# A helical minibinder against a Herbaspirillum DUF1488 protein

The binder covered a mostly helical surface of a DUF1488 domain-containing protein from Herbaspirillum, where leucine, isoleucine and phenylalanine side chains lay alongside arginines and a glutamate. The 71-residue starting design met this surface with its second and third helices.

Target sequence: MNASYPCLTAEGLFFELSCGGESLLFRLSPEALTLLSQRCTYAMDAFNLYRAHEALIHLTARIVALENKSLPHILLDRCHFEADAAIHRAASQRLPTLPS

Starting binder: PPIREALVREGSEEADELLTDFDEFMASVAAQLKEARENLPPGERDRAIRQLVSQIELVEALLRRWLRRRQ

Predicted complex (target, then binder):
Amino acid sequence: MNASYPCLTAEGLFFELSCGGESLLFRLSPEALTLLSQRCTYAMDAFNLYRAHEALIHLTARIVALENKSLPHILLDRCHFEADAAIHRAASQRLPTLPS
Amino acid sequence: PPIREALVREGSEEADELLTDFDEFMASVAAQLKEARENLPPGERDRAIRQLVSQIELVEALLRRWLRRRQ
């Protein structure tokens, strides 16, 4: 029988994960895949990228599912993987600079 | 307190599943740190370590947010 996850589509990479005894379907958005690829020293295809970050992806997916389930699948988007968003905002923020 | 201890203290079925995944994540991080120390030049090693630390910080932030919502 051929249930084939993970599965790459134009909408992103779909995978299944069992959460609390329930099999849930997740989608890594193309934007999330791009973010993860930028953290690697060399280019990987989406499947190798998924396997390289599998522990992080599954943990993130489980947390998102506990906070908010959605149908037909649960989206894992770029923001779920941005550890440094606050740091980047602070670093790029132009504070009013007093002449000195 | 450390995030692992907080999950153990929570004790729910959900926390137990997260704890299992957290332990697998930390084992993966330990393996990647070992590989970086053994196989990468110093500049690349430092970058790899910072990236792994960033991933740990992300995971802990997500878990602490979830724990906070449960009171």

All structures and outcomes here were computed rather than measured, so real binding may differ.

At the start, the binder's second helix laid Leu18 and Phe25 against the target helix running from Ala55 to Leu66, while binder Glu17 and Asp21 paired with target Arg62. The third helix reached from target Arg39, past Phe81 and Ile63, to Glu67. Each variant was made from, and compared with, the best design so far, called the incumbent.

## Along the target helix bearing Leu59 and Arg62

E14I was predicted to be harmless, leaving the incumbent in place. On the binder's second helix, Glu14 had rested against target Leu66, whereas the isoleucine leaned on Arg62. Contacts also moved elsewhere: binder Gln51 gained a hydrogen bond to the backbone of target Gln38, while binder Leu62 and Leu63 left target Ile63. Gains and losses may have cancelled.

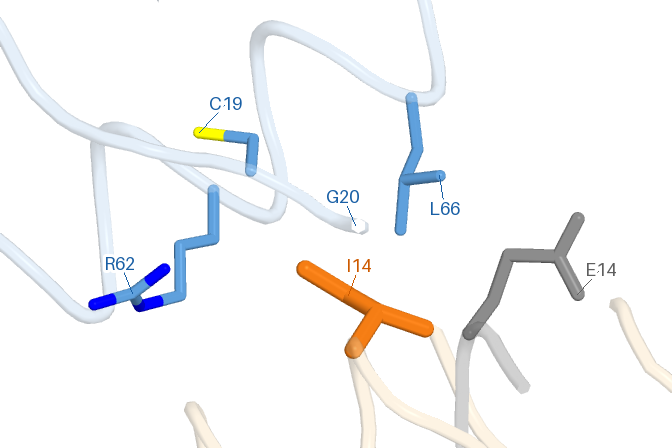
Binder edit E14I, with the old side chain in gray, the new one in orange, and target Cys19, Gly20, Arg62 and Leu66 in blue. These views use one predicted model apiece and draw its polar contacts as dashes; a bond that most other predictions lack is treated as absent in the text.

The pair D21W/V59Y was predicted to be harmful and was dropped. Binder Asp21 had formed a salt bridge with target Arg62, and both it and third-helix Val59 had touched target Leu59. The variant could not be placed reliably on the target. Crowding by the aromatic rings and loss of the charge pair were both plausible causes.

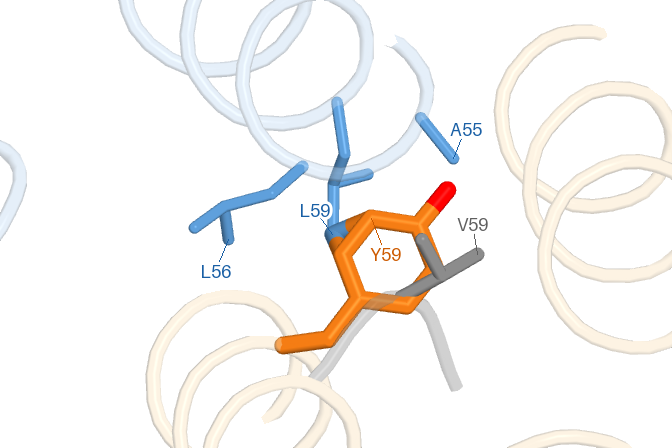
Binder edit V59Y beside target Ala55, Leu56 and Leu59.

D21E/S54K made no appreciable difference to the prediction and was not kept. The binder shifted, and its longer Glu21 preserved the bridge to target Arg62 while also reaching His58. Binder position 54, on the third helix, had no consistent partner as either serine or lysine.

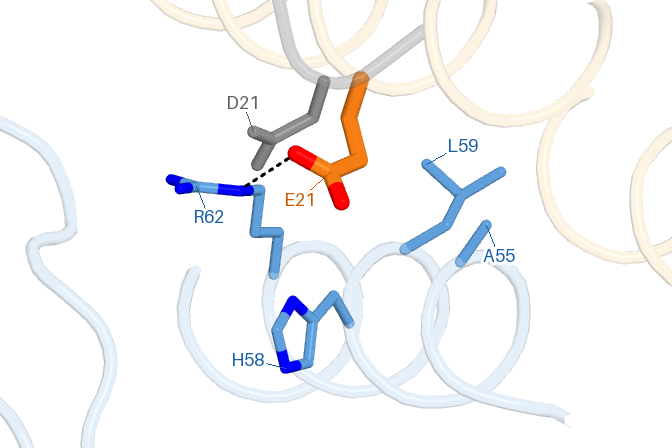
Binder edit D21E with target Ala55, His58, Leu59 and Arg62.

For L63N, the predicted effect was harmful, and the starting design stayed. Leu63 of the binder's third helix had lain against target Ile63; with asparagine there, the binder's placement became uncertain. A polar amide was probably a poor substitute on this nonpolar patch, where it would shed water without an obvious hydrogen-bond partner.

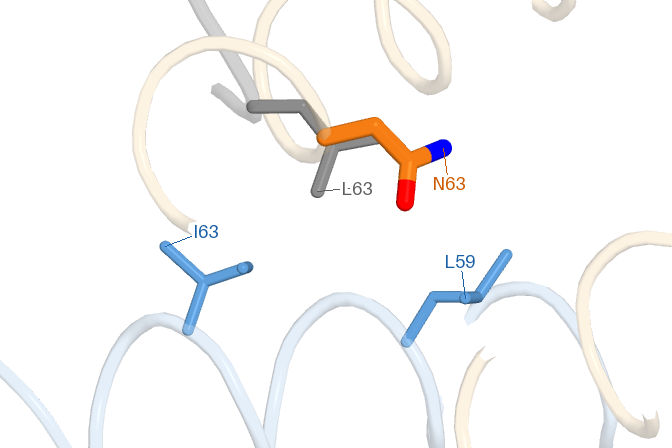
Binder edit L63N near target Leu59 and Ile63.

## The length of the binder's third helix

A61V was predicted to be helpful and became the incumbent. Binder Ala61 had made no lasting contact, but the larger, branched valine reached target Ile87. Binder Leu62 and Trp66 also picked up target Thr60 and Ile63, respectively, although the second helix lost some packing. Extending the hydrophobic face toward another target helix apparently outweighed that loss.

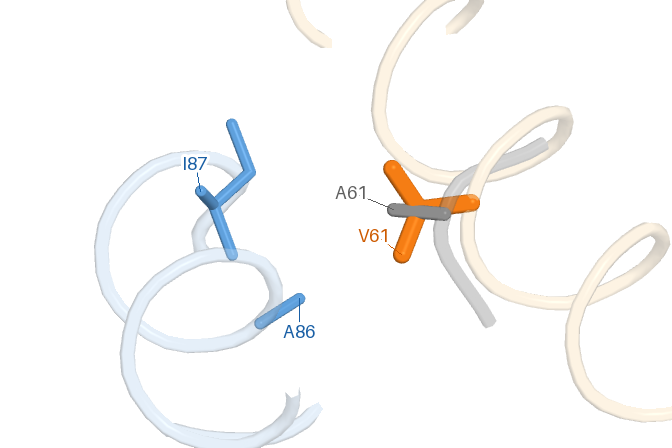
Binder edit A61V with target Ala86 and Ile87.

On that background, Q51N/E57R came out as helpful in the prediction, and both edits were carried forward. Binder Asn51 lay against target Arg39 as the glutamine had, and Arg57 only grazed target Ala83, where Glu57 had lacked a partner. These contacts did little to explain the gain, and neither edit could be credited alone.

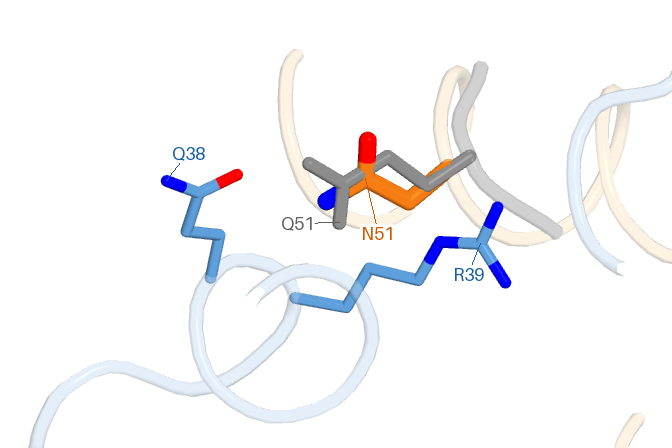
Binder edit Q51N next to target Gln38 and Arg39.

W66F joined the incumbent as an edit predicted to be helpful. The smaller ring kept the tryptophan's contacts with target Ile63 and Leu66. Elsewhere, binder Leu18, Asp21 and Leu62 gained packing against target Ile63, His58 and Leu59, respectively, suggesting that less bulk let both helices settle more closely.

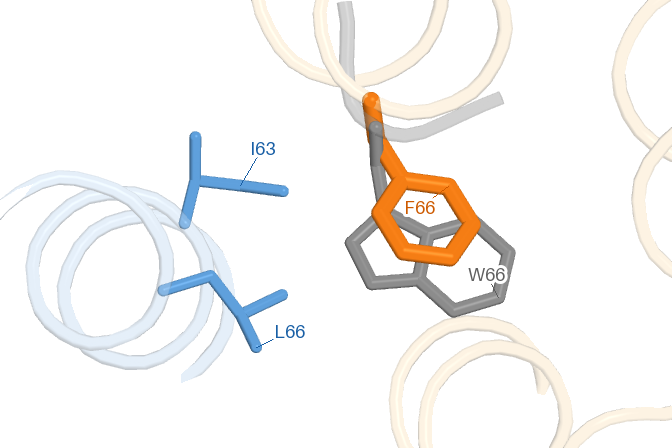
Binder edit W66F against target Ile63 and Leu66.

Next came S54E/R65G, which was predicted to be helpful and was adopted. Binder Ser54 had only brushed target Arg39 and Ala83, whereas glutamate formed a salt bridge with Arg39. Binder Arg65 had paired with target Glu67 but also sat near the like charge of target Arg89; glycine removed both interactions. The benefit could have come from the new bridge, relief of repulsion, or both.

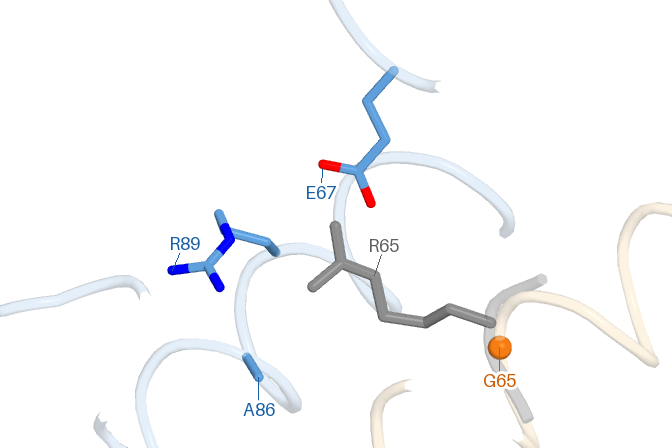
Binder edit R65G with target Glu67, Ala86 and Arg89.

## The second helix and the periphery

In the prediction, F25Q/E35D was neutral, so the incumbent stood. On the second helix, Gln25 retained the phenylalanine's packing against target Leu56 and added a hydrogen bond to its backbone. Shortening binder Glu35 to aspartate cost a hydrogen bond to target Tyr42. Either the effects offset each other or neither mattered much.

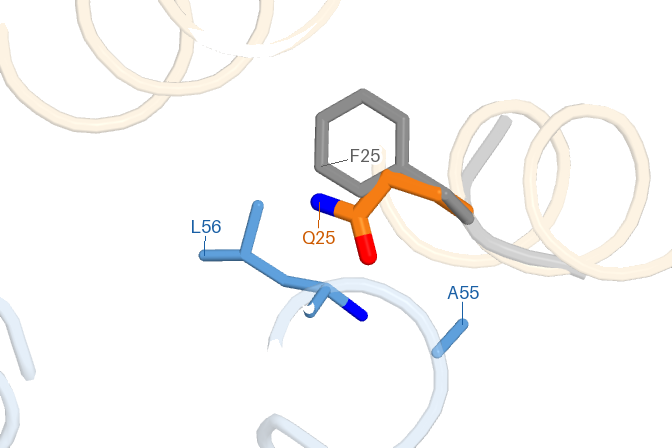
Binder edit F25Q beside target Ala55 and Leu56.

E10D/E60T was predicted to be harmless but was not retained. Neither binder position, on the first and third helices respectively, engaged the target consistently before or after, which fitted the lack of effect.

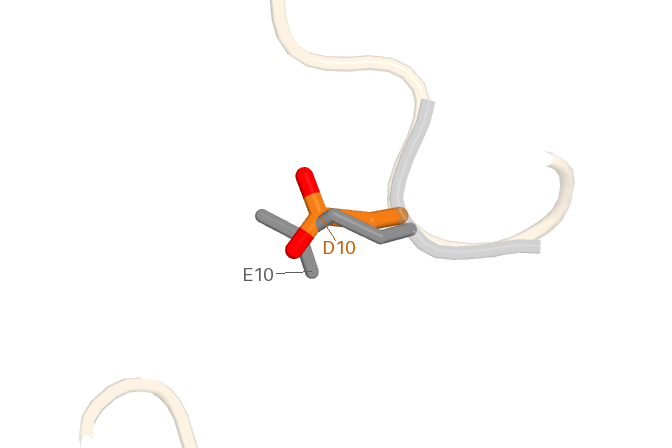
Binder edit E10D, with no target residue near enough to show.

With R68M, the prediction was essentially unchanged, and arginine stayed. Near the end of the third helix, binder Arg68 had been close to target Arg94. Methionine removed that like-charge pairing and only skimmed Arg94, so the repulsion had probably cost little.

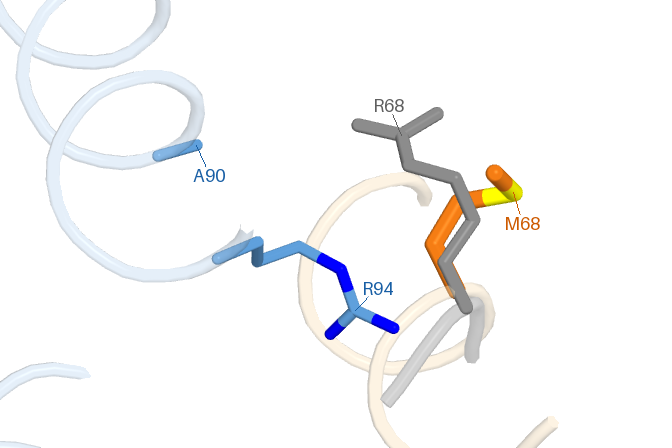
Binder edit R68M near target Ala90 and Arg94.

L33A registered as harmless in the prediction and was set aside. Neither leucine nor alanine at this second-helix position held a contact with the target. Binder Glu14 regained its contact with target Leu66, to no evident benefit.

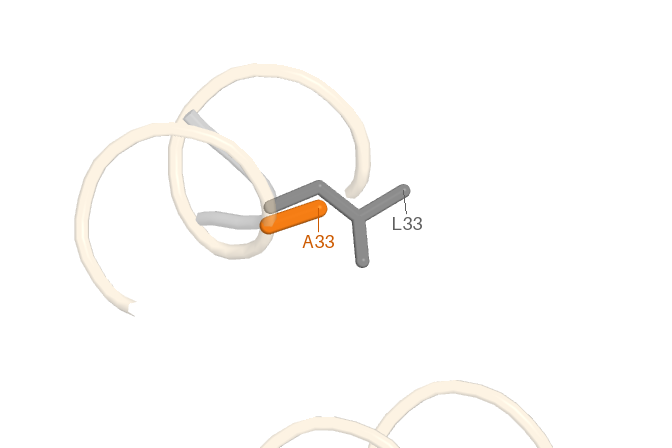
Binder edit L33A, with no target residue within drawing range.

## Around target Phe81 and Arg39

R47I/L58A was predicted to be harmful and was discarded. On the third helix, isoleucine lost the hydrogen bond from Arg47 to the backbone of target Gln38. Binder Leu58 had covered target Phe81 and Ala83, but alanine reached only Ala83, and binder Leu62 and Phe66 lost some packing too. A looser hydrophobic core was a likely cause, though the missing hydrogen bond could also have contributed.

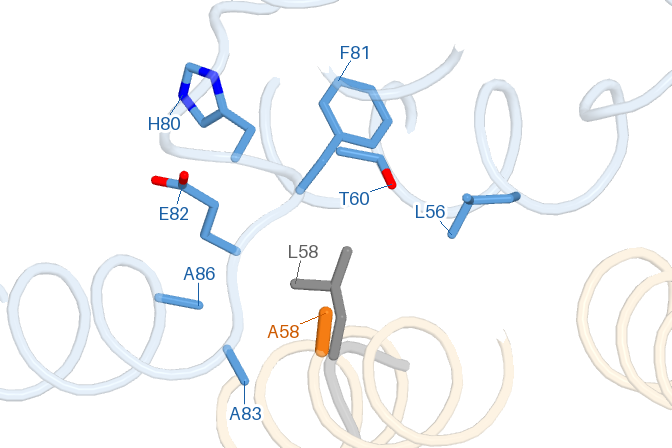
Binder edit L58A among target residues including Leu56, Thr60, Phe81 and Ala83.

The predicted effect of S28T/Q55D was neutral, and neither edit was kept. Binder position 28, on the second helix, stayed at the fringe of target Ala52. Binder position 55 exchanged packing against target Leu56 for a salt bridge with Arg39, apparently an even trade.

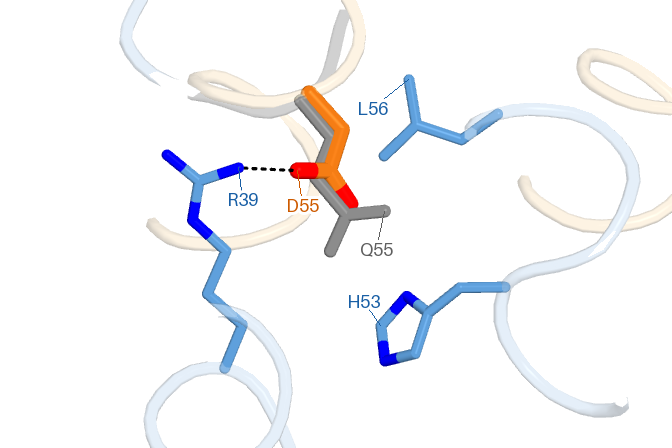
Binder edit Q55D with target Arg39, His53 and Leu56.

R57K/R68D was predicted to be harmless, without displacing the incumbent. By now binder Arg57 lay against target Ala83 and bridged to Asp84; lysine kept only the packing. Binder Asp68 turned the repulsion with target Arg94 into a salt bridge, perhaps compensating for the one lost.

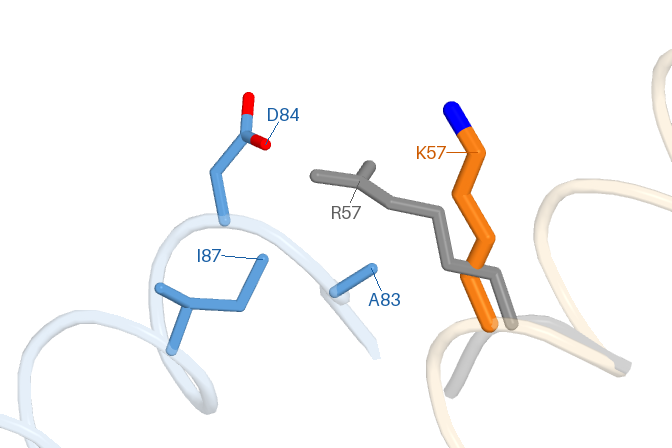
Binder edit R57K beside target Ala83, Asp84 and Ile87.

L58K, on its own, was predicted to be severely harmful and was rejected. Lysine gave up the leucine's packing against target Phe81 and Ala83 for a hydrogen bond to the backbone of Glu82. Neighbouring binder Arg57 and Val61 also lost contact with target Ala83 and Ala86, respectively. This site seemed to need a nonpolar side chain, for which a polar bond was little compensation.

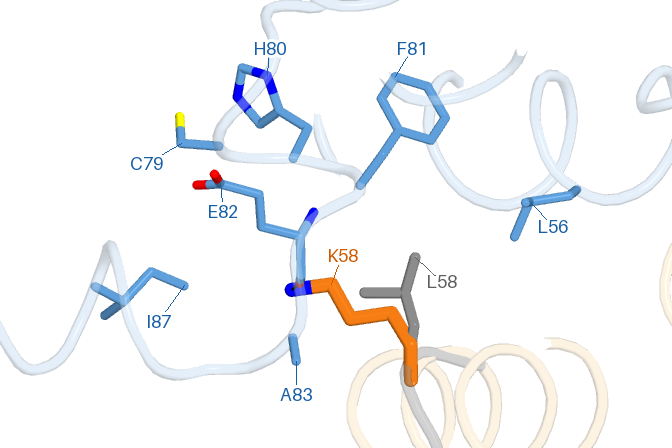
Binder edit L58K among target residues including Leu56, Phe81, Glu82 and Ala83.

For L58Q/L62Q, the predicted effect was strongly harmful, and both leucines stayed. Binder Gln58 still touched target Phe81. Binder Gln62 kept target Ile63 and bonded to the backbone of His80, but lost Leu59 and Thr60, while binder Val61 came away from target Ala86 and Ile87. Even uncharged polar groups appeared unsuitable in this core, although the share due to position 62 was not isolated.

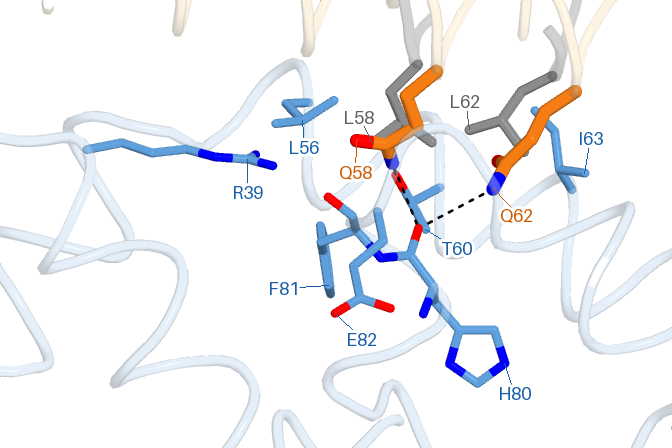
Binder edits L58Q/L62Q with target residues including Thr60, Ile63, His80 and Phe81.

E54Y/Q55N was predicted to be harmless and was not adopted. In place of the salt bridge, binder Tyr54 packed against target Arg39 and hydrogen-bonded to it and to the Ala83 backbone. The shorter binder Asn55 largely withdrew from target Leu56, which binder Leu58 now touched. The arginine thus seemed to accept more than one kind of partner.

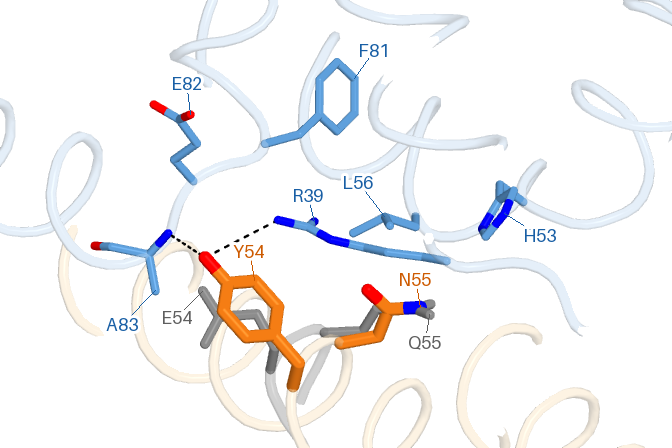
Binder edits E54Y/Q55N with target residues including Arg39, His53, Leu56 and Ala83.

## The interface as a whole

The best design carried Q51N/S54E/E57R/A61V/R65G/W66F, all on the third helix, and was predicted to be far better than the start, with a confidently modelled interface.

Final binder: PPIREALVREGSEEADELLTDFDEFMASVAAQLKEARENLPPGERDRAIRNLVEQIRLVEVLLRGFLRRRQ

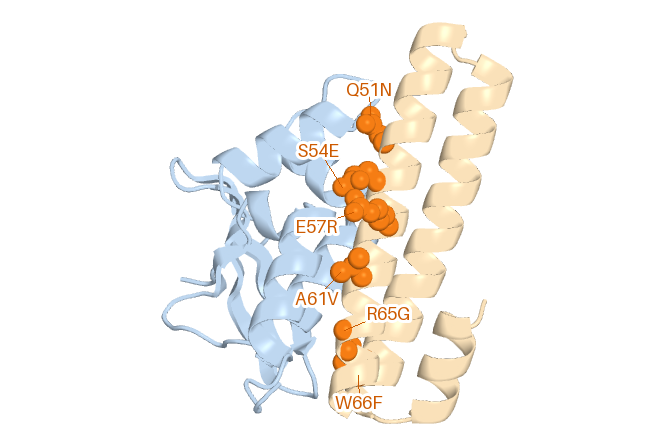
The final complex, with the target in pale blue, the binder in pale orange, and side chains that differ from the start as orange spheres.

The predictions favored a continuous hydrophobic face on the binder's third helix: Leu58 on target Phe81 and Ala83, Leu62 across target Leu59, Thr60 and Ile63, and binder Val59 and Leu63 against target Leu59. Single edits supported leucine at binder positions 58 and 63, valine over alanine at 61, and phenylalanine over tryptophan at 66.

Around that face, the favored design matched charges, with binder Glu17 and Asp21 at target Arg62, binder Glu54 at target Arg39, and binder Arg57 at target Asp84. Several rim contacts appeared exchangeable, and edits away from the target brought nothing. The predictions argued against polar or charged replacements for the core leucines, above all at binder position 58. Less certainly, because the edits came in pairs, they also disfavored shrinking Leu58 while losing Arg47, and placing large aromatic rings at binder positions 21 and 59.